The target is a putative transcriptional regulator from Caldisphaera.

Target sequence: MSQDKCELTQNLWEKLAKKWTLAVVYNLGKSNGSGFNELKNNIGNISPSSLVERLTELESMGIIKREVIPNKPPRVLYKLTKKGEELYNILDQLVSWYLKNSEVIIGNKEIA

Starting nanobody, numbered sequentially along the chain: EVQLVESGGGLVQAGGSLRLSCVASGIIDSDGLMAWYRQPPGNERDWVATIVGGDTDYADSVKGRFTVSRDNAKNTLYLQMNSLEPEDTATYYCWDFALRIWGQGTLVTVSS

Predicted complex (target, then binder):
């Protein structure tokens, strides 16, 4: 692996392997977007401050966007961008691989 | 474009109560994260309370004395402050995560 590719791979891990980051992306892809409280509950055991940080970082990376929905009452949804959808597709393949290859999970989970 | 305006501050004797209001001038996320912070004179801004949907959380220093609530029909966030102590003297700010906006603040002074 070239020196430049090794450095880029380390940056990838530092940004995407933070706790909750991929869970946020995955949940937004499965739900076609989500409100803050809905996303917090779907992930489970994530603090509001951690979710604030992850959403802020993902938005700055261009992976997610905010959309104001003028309902009654109004909502703000977090949705994947086109770039985020590409990442979600990779994650969905990883989840599928894990489910097929995990002895601990197969007995208690639906296999996709 | 959207502004948050706090009110209800003032001078109160120790042991007294105040209710702060934070009124939004436009569309806010009715199910998103809002919070109260306070800035004591000459000090940094400290977290006081958070509300996400119907779930609330509080700084240890105010637990049992302060209650945060939200009225979506009125676009208003409240902070009920009971059993006030001189250490609660501060400028109180409301904050909305979805819009990344702060209010202008309302001063609370608690005298012994």
């Amino acid at each position: 692996m070239s020196q430049d590719k090794c450095e880029l791979t380390q940056n990838l891990w530092e940004k995407l392997a933070k706790k909750w980051t991929l869970a946020v992306v995955y949940n937004l892809g499965k739900s076609n977007g989500s409100g803050f409280n809905e996303l917090k509950n779907n992930i489970g055991n994530i603090s509001p401050s951690s979710l604030v940080e992850r959403l802020t970082e993902l938005e700055s990376m261009g992976i997610i966007k905010r959309e104001v929905i003028p309902n009654k009452p109004p909502r703000v949804l977090y949705k994947l961008t086109k770039k985020g959808e590409e990442l979600y597709n990779i994650l969905d393949q990883l989840v599928s691989w894990y489910l097929k290859n995990s002895e601990v999970i197969i007995g208690n989970k639906e296999i996709a | 474009e959207v502004q948050l305006v706090e009110s209800g501050g003032g001078l109160v004797q120790a042991g007294g109560s105040l209710r702060l209001s934070c009124v939004a001038s436009g569309i806010i996320d009715s199910d998103g994260l809002m919070a109260w912070y306070r800035q004591p004179p000459g000090n940094e801004r400290d977290w006081v309370a958070t509300i996400v949907g119907g779930d609330t959380d509080y700084a240890d220093s105010v637990k049992g004395r302060f209650t945060v609530s939200r009225d979506n029909a009125k676009n208003t966030l409240y902070l009920q402050m009971n059993s006030l102590e001189p250490e609660d003297t501060a400028t109180y700010y409301c904050w909305d995560f979805a819009l990344r906006i702060w209010g202008q603040g309302t001063l609370v002074t608690v005298s012994s």

All structures and outcomes here are computed predictions, not laboratory measurements.

Q: Is predicted binding gained or reduced when the starting binder takes S to K at position 30 and V to I at position 52?

A: Greatly reduced. Binder S30, in CDR1, hydrogen-bonds to the backbone of target P74, while binder V52, in CDR2, nestles against target F36, N37, K40 and P48. The variant cannot be placed reliably, perhaps because one or both larger side chains crowd the interface. The starting design remains the template, the best so far.

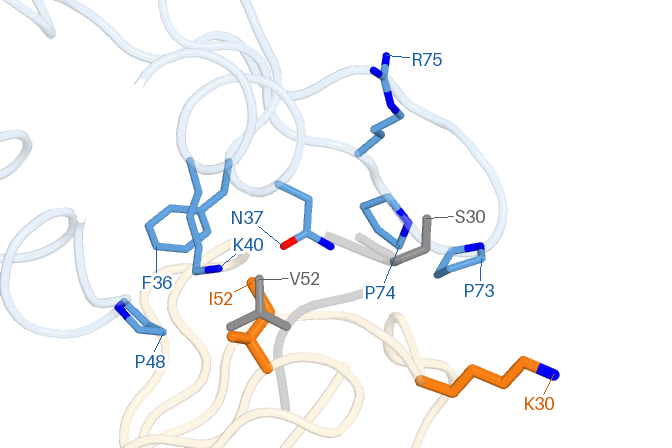
S to K at 30 and V to I at 52 near target F36, P48 and P74, with old side chains gray, new ones orange and target residues blue. Only one of the repeated predictions is pictured each time, with dashes for its possible hydrogen bonds; only those that persist from model to model count as bonds in the text.

Q: Would S to H at position 30 leave the binder binding any differently from the template?

A: Yes, more weakly, by prediction. The backbone hydrogen bond to target P74 does not itself require serine, yet the pose becomes uncertain. Histidine, like lysine, may be too bulky this close to the target's loop. S30 stays.

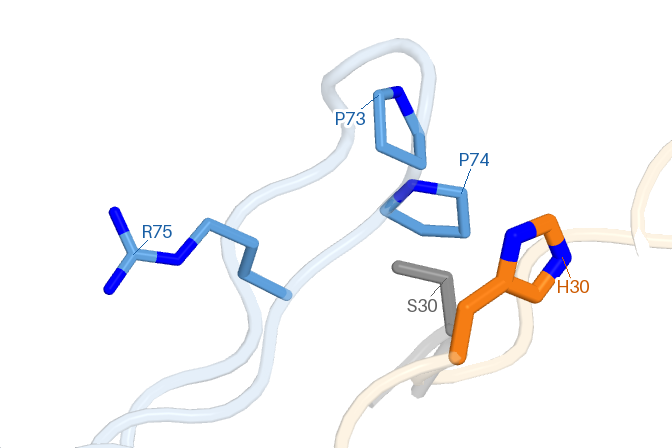
S to H at 30, beside target P73, P74 and R75.

Q: How does A to D at position 98 alter the modelled interaction?

A: It is enhanced. Binder D98, in CDR3, keeps alanine's backbone hydrogen bond to target R66 and its contact with V76, and adds a hydrogen bond to Y78. A short polar side chain seems to suit the edge of these strands. Binder I27 also reaches target P73, and binder L33 reaches target V52. This variant becomes the template.

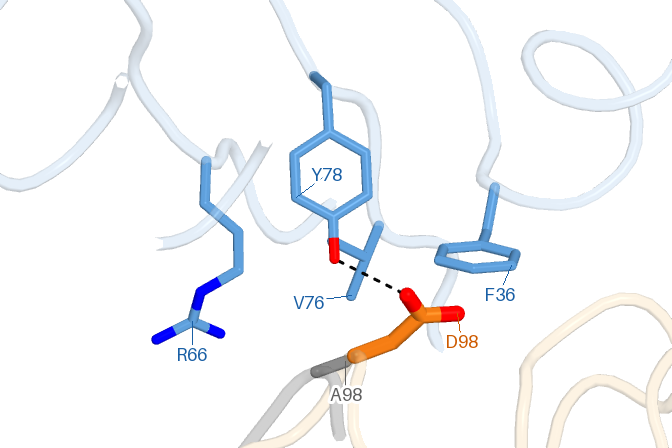
A to D at 98, with target R66, V76 and Y78.

Q: Is computed binding gained or reduced with D to S at position 55 and F to M at position 97?

A: Sharply reduced. In the template, binder D55 forms a salt bridge with target K40, and binder F97 lies against the hydrophobic target residues F36, V52 and L55. Serine lacks the charge and methionine the rigid ring. No dependable pose emerges, and either mutation could be responsible. Both are dropped.

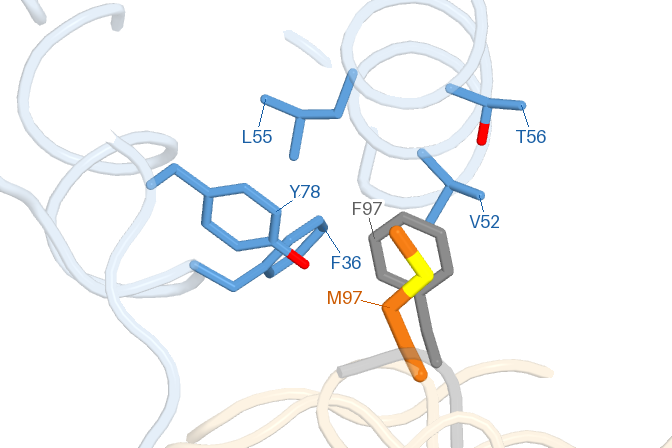
F to M at 97, with target F36, V52 and L55.

Q: Would F to T at position 97 with L to Q at position 99 change how the binder holds the target?

A: Yes, it is expected to bind far more weakly. Binder L99 only grazes target R66 and V76, so the likelier cause is small, polar threonine leaving the hydrophobic patch under F97 uncovered. That is an inference, since the mutations come together and the new pose is unresolved. The template stands.

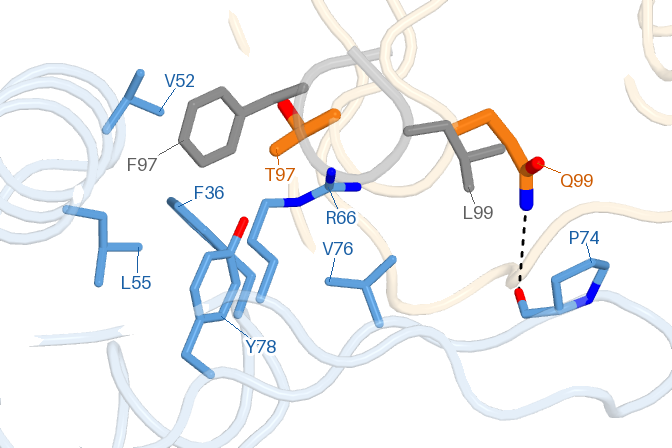
F to T at 97 and L to Q at 99, near target F36, L55, R66 and V76.

Q: How do D to E at position 57 and R to Q at position 100 alter the predicted interaction?

A: It is enhanced. Binder D57 has no lasting contact, whereas the longer E57 hydrogen-bonds to target S49, including its backbone. Binder Q100 gives up arginine's salt bridge with target E59 but still rests against target R66, now without a like charge beside it. Binder F97 gains a backbone hydrogen bond to R66 and contact with Y78. Either mutation may help, and both enter the template.

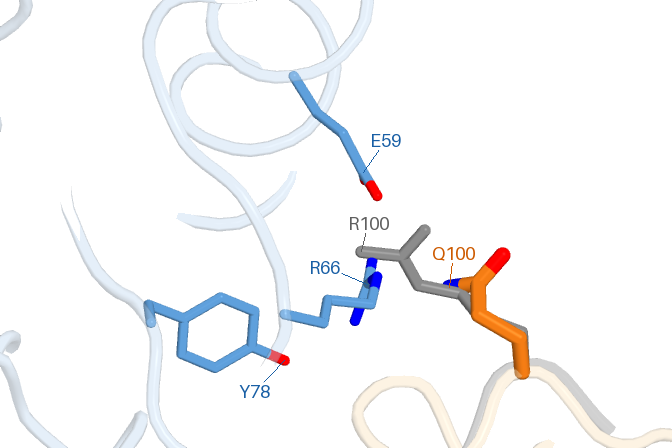
R to Q at 100, with target E59, R66 and Y78.

Q: Is modelled binding gained or reduced with G to S at position 53 and D to L at position 98?

A: Reduced, by a wide margin. Leucine cannot supply the side-chain hydrogen bond that binder D98 makes to target Y78. Binder G53 only brushes target N37, but serine could crowd it or strain CDR2. The variant has no trustworthy pose to distinguish these explanations, and is discarded.

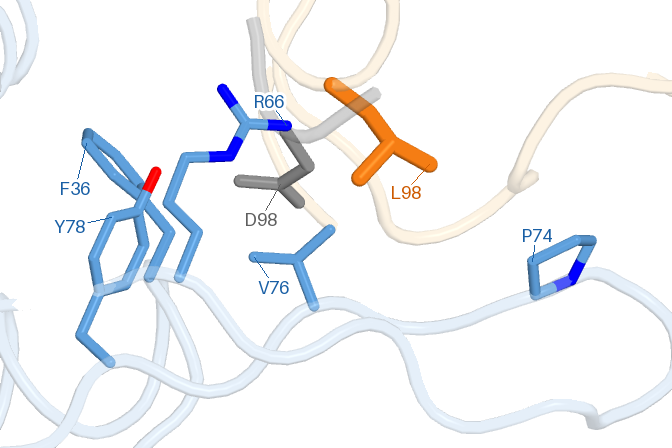
D to L at 98, with target R66, V76 and Y78.

Q: Would D to N at position 29 with D to G at position 55 make any difference to binding?

A: Yes, the prediction is much weaker binding, with an uncertain pose. Binder D29 by now only skims target P73, P74 and R75, while glycine at 55 cannot form the salt bridge to target K40. Losing that bridge is a plausible cause, though the mutation at 29 may contribute. Neither is kept.

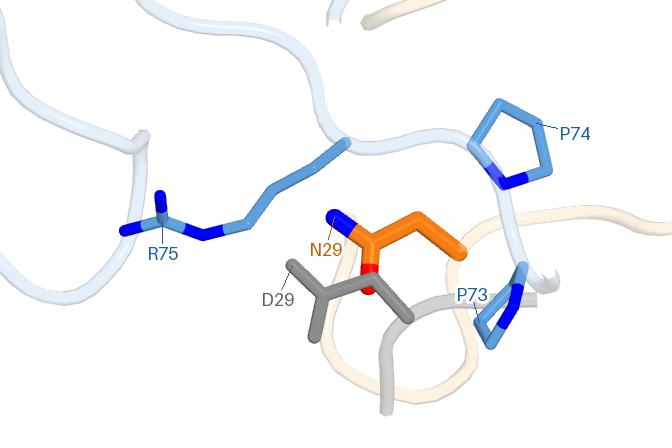
D to N at 29, beside target P73, P74 and R75.

Q: What does E to S at position 57 do to the computed interaction?

A: It is greatly diminished. The hydrogen bonds from binder E57 to target S49 disappear, and serine finds no stable partner. Since the shorter aspartate also makes no steady contact, reach appears to matter here. E57 stays.

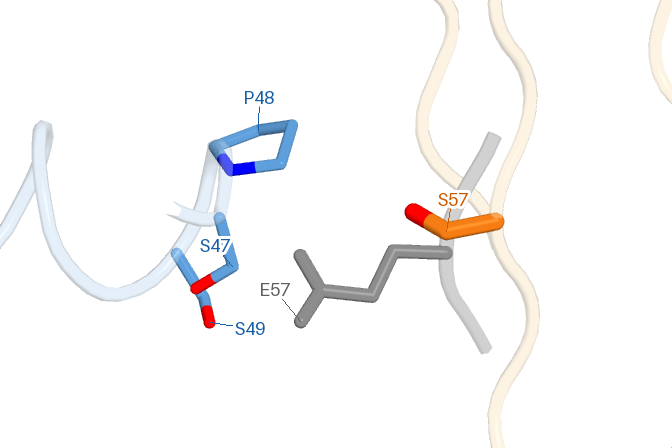
E to S at 57, with target S47, P48 and S49.

Q: Is predicted binding gained or reduced with F to R at position 97?

A: Heavily reduced, and the binder's placement becomes unclear. Binder F97 touches target F36, V52, L55, R66 and Y78. Arginine would bring a positive charge into a mostly hydrophobic site next to R66, which probably explains the loss. This mutation comes alone, so it shows directly that position 97 matters. The template is unchanged.

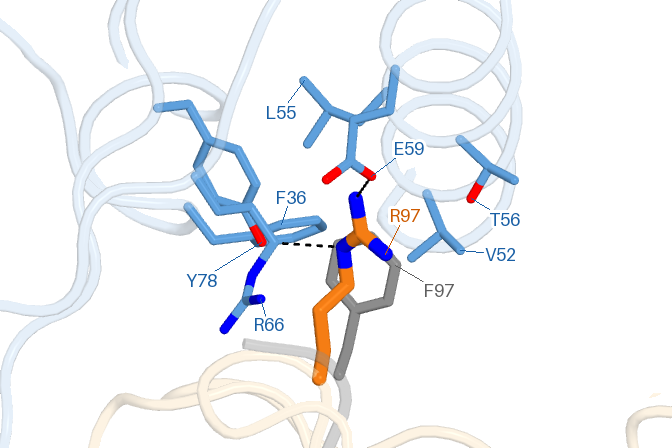
F to R at 97, among target F36, V52, L55, R66 and Y78.

Q: Would the binder bind any differently with D to T at position 29 and V to N at position 52?

A: Yes, far more weakly in the prediction, which settles on no clear pose. Binder D29 is marginal to the interface, whereas binder V52 fits against target F36, N37, K40 and P48. Polar asparagine may suit the F36 and P48 rings poorly, but its effect is not isolated. Both mutations are set aside.

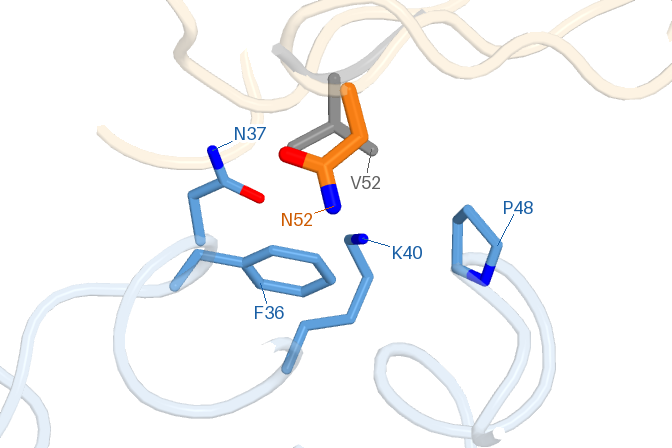
V to N at 52, laid onto the template's pose, with target F36, N37, K40 and P48.

Q: How do T to V at position 50 and D to E at position 55 alter the modelled interaction?

A: It is enhanced. Binder T50 hardly meets target P48, while valine, similar in shape but nonpolar, sits against the proline ring. Binder E55 preserves the salt bridge to target K40 and also reaches P48, and framework W47 of the binder now contacts target S49. Better coverage of P48 is the likely benefit. The pair joins the template.

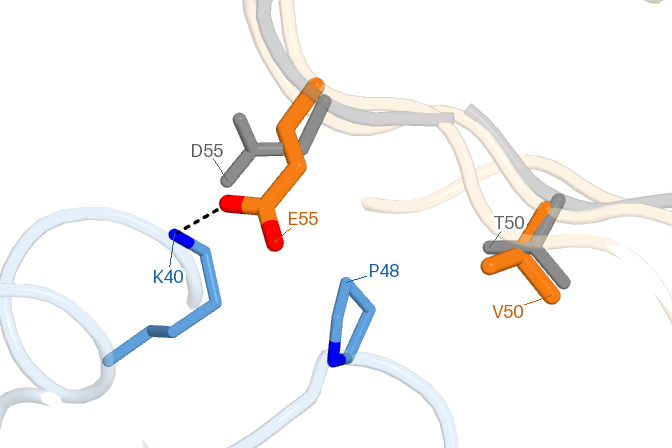
D to E at 55 and T to V at 50, with target K40 and P48.

Q: Is computed binding gained or reduced with E to W at position 57 and F to R at position 97?

A: Strongly reduced, with no credible pose. Tryptophan replaces the binder glutamate that touches target P48 and hydrogen-bonds to S49. Arginine at 97 is already very costly alone, so this says little about tryptophan except that it brings no rescue. The template holds.

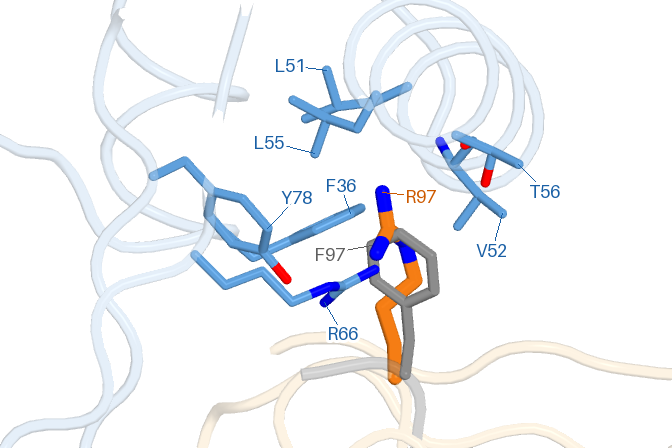
F to R at 97, laid onto the template's pose, with target F36, V52, L55 and Y78.

Q: Would E to A at position 57 with F to I at position 97 leave binding any different?

A: Yes, it is predicted to be much weaker. Alanine at binder position 57 has no side-chain group to bond with target S49. Isoleucine is hydrophobic but may cover target F36 and Y78 less well than a flat ring. With the pose undetermined, their shares of the loss are unknown. Neither is retained.

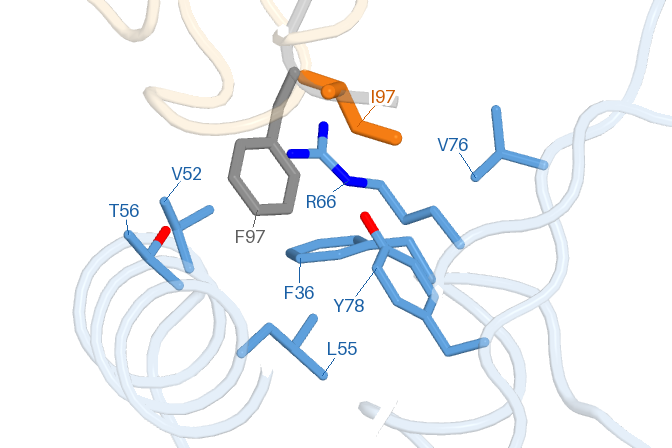
F to I at 97, with target F36, V52, L55 and Y78.

Q: How do V to T at position 50 and Q to R at position 100 alter the predicted interaction?

A: It is diminished. Both restore starting residues. Binder T50 slips back from target P48, and binder W47 loses target S49. Binder R100 regains its salt bridge with target E59 but again sits beside positive R66, and binder F97 loses its bond to R66 and contact with Y78. The salt bridge apparently cannot offset these losses, so V50 and Q100 stay.

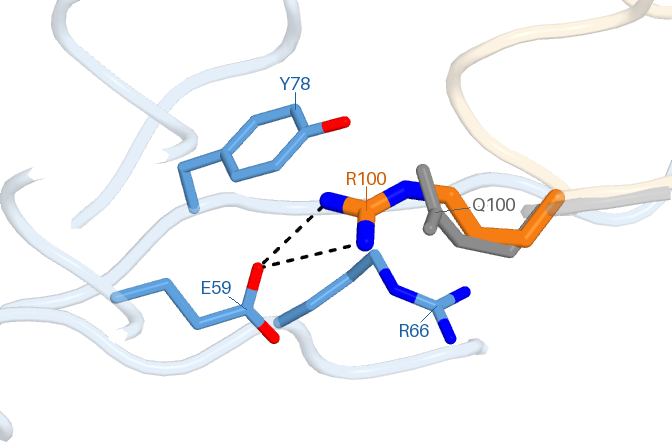
Q to R at 100, with target E59, R66 and Y78.

Q: Is modelled binding gained or reduced with D to E at position 31 and F to W at position 97?

A: Greatly reduced. Binder E31 turns a simple contact with target N37 into a hydrogen bond, and binder W97 keeps phenylalanine's contacts while adding a hydrogen bond to target Y78. However, binder L33 loses target P48, and binder D98 no longer lies snugly against Y78. The larger ring may displace its neighbours, but the contacts do not fully explain so large a drop. The variant is not kept.

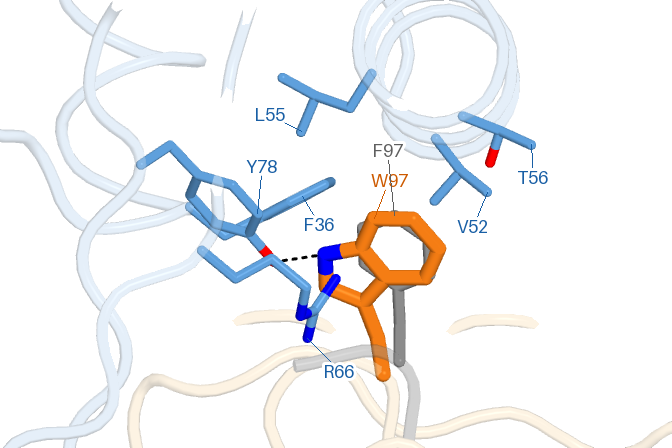
F to W at 97, with target F36, V52, L55 and Y78.

The best design overall, predicted to bind far better than the start, carries T to V at 50, D to E at 55, D to E at 57, A to D at 98 and R to Q at 100. Confidence in its modelled interface is moderate.

Final sequence: EVQLVESGGGLVQAGGSLRLSCVASGIIDSDGLMAWYRQPPGNERDWVAVIVGGETEYADSVKGRFTVSRDNAKNTLYLQMNSLEPEDTATYYCWDFDLQIWGQGTLVTVSS

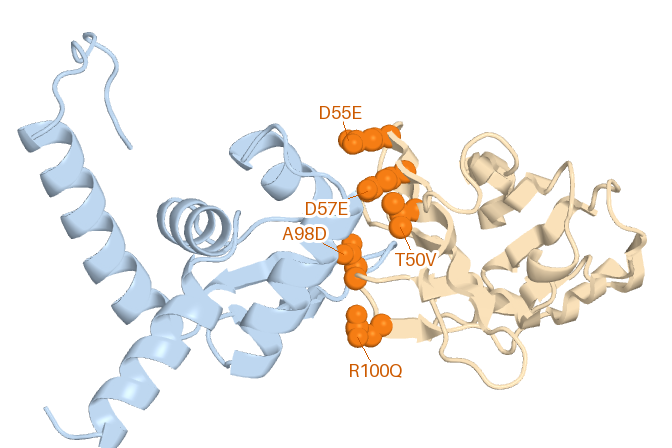
The final complex, with the target pale blue, the binder pale orange and side chains that differ from the start as orange spheres.

The predictions favor phenylalanine at binder position 97, covering target F36, V52, L55 and Y78. Every variant replacing it fares far worse, although only arginine is tested alone. They also favor nonpolar residues around target P48, supplied by binder L33, V50 and V52.

Around this core, they favor polar side chains with the right reach: glutamate at binder position 57 for target S49, an acid at 55 for target K40, and aspartate at 98 for target Y78. Neutral glutamine at 100 appears to suit target R66, though that evidence comes from paired mutations.

The predictions argue against bulk at binder position 30, a short side chain at 57 and positive charge at 97. Less certainly, they discourage arginine at 100, losing the acid at 55 or 98, and replacing valine at 52. An extra hydrogen bond or salt bridge is no guarantee of better predicted binding when neighbouring contacts are lost.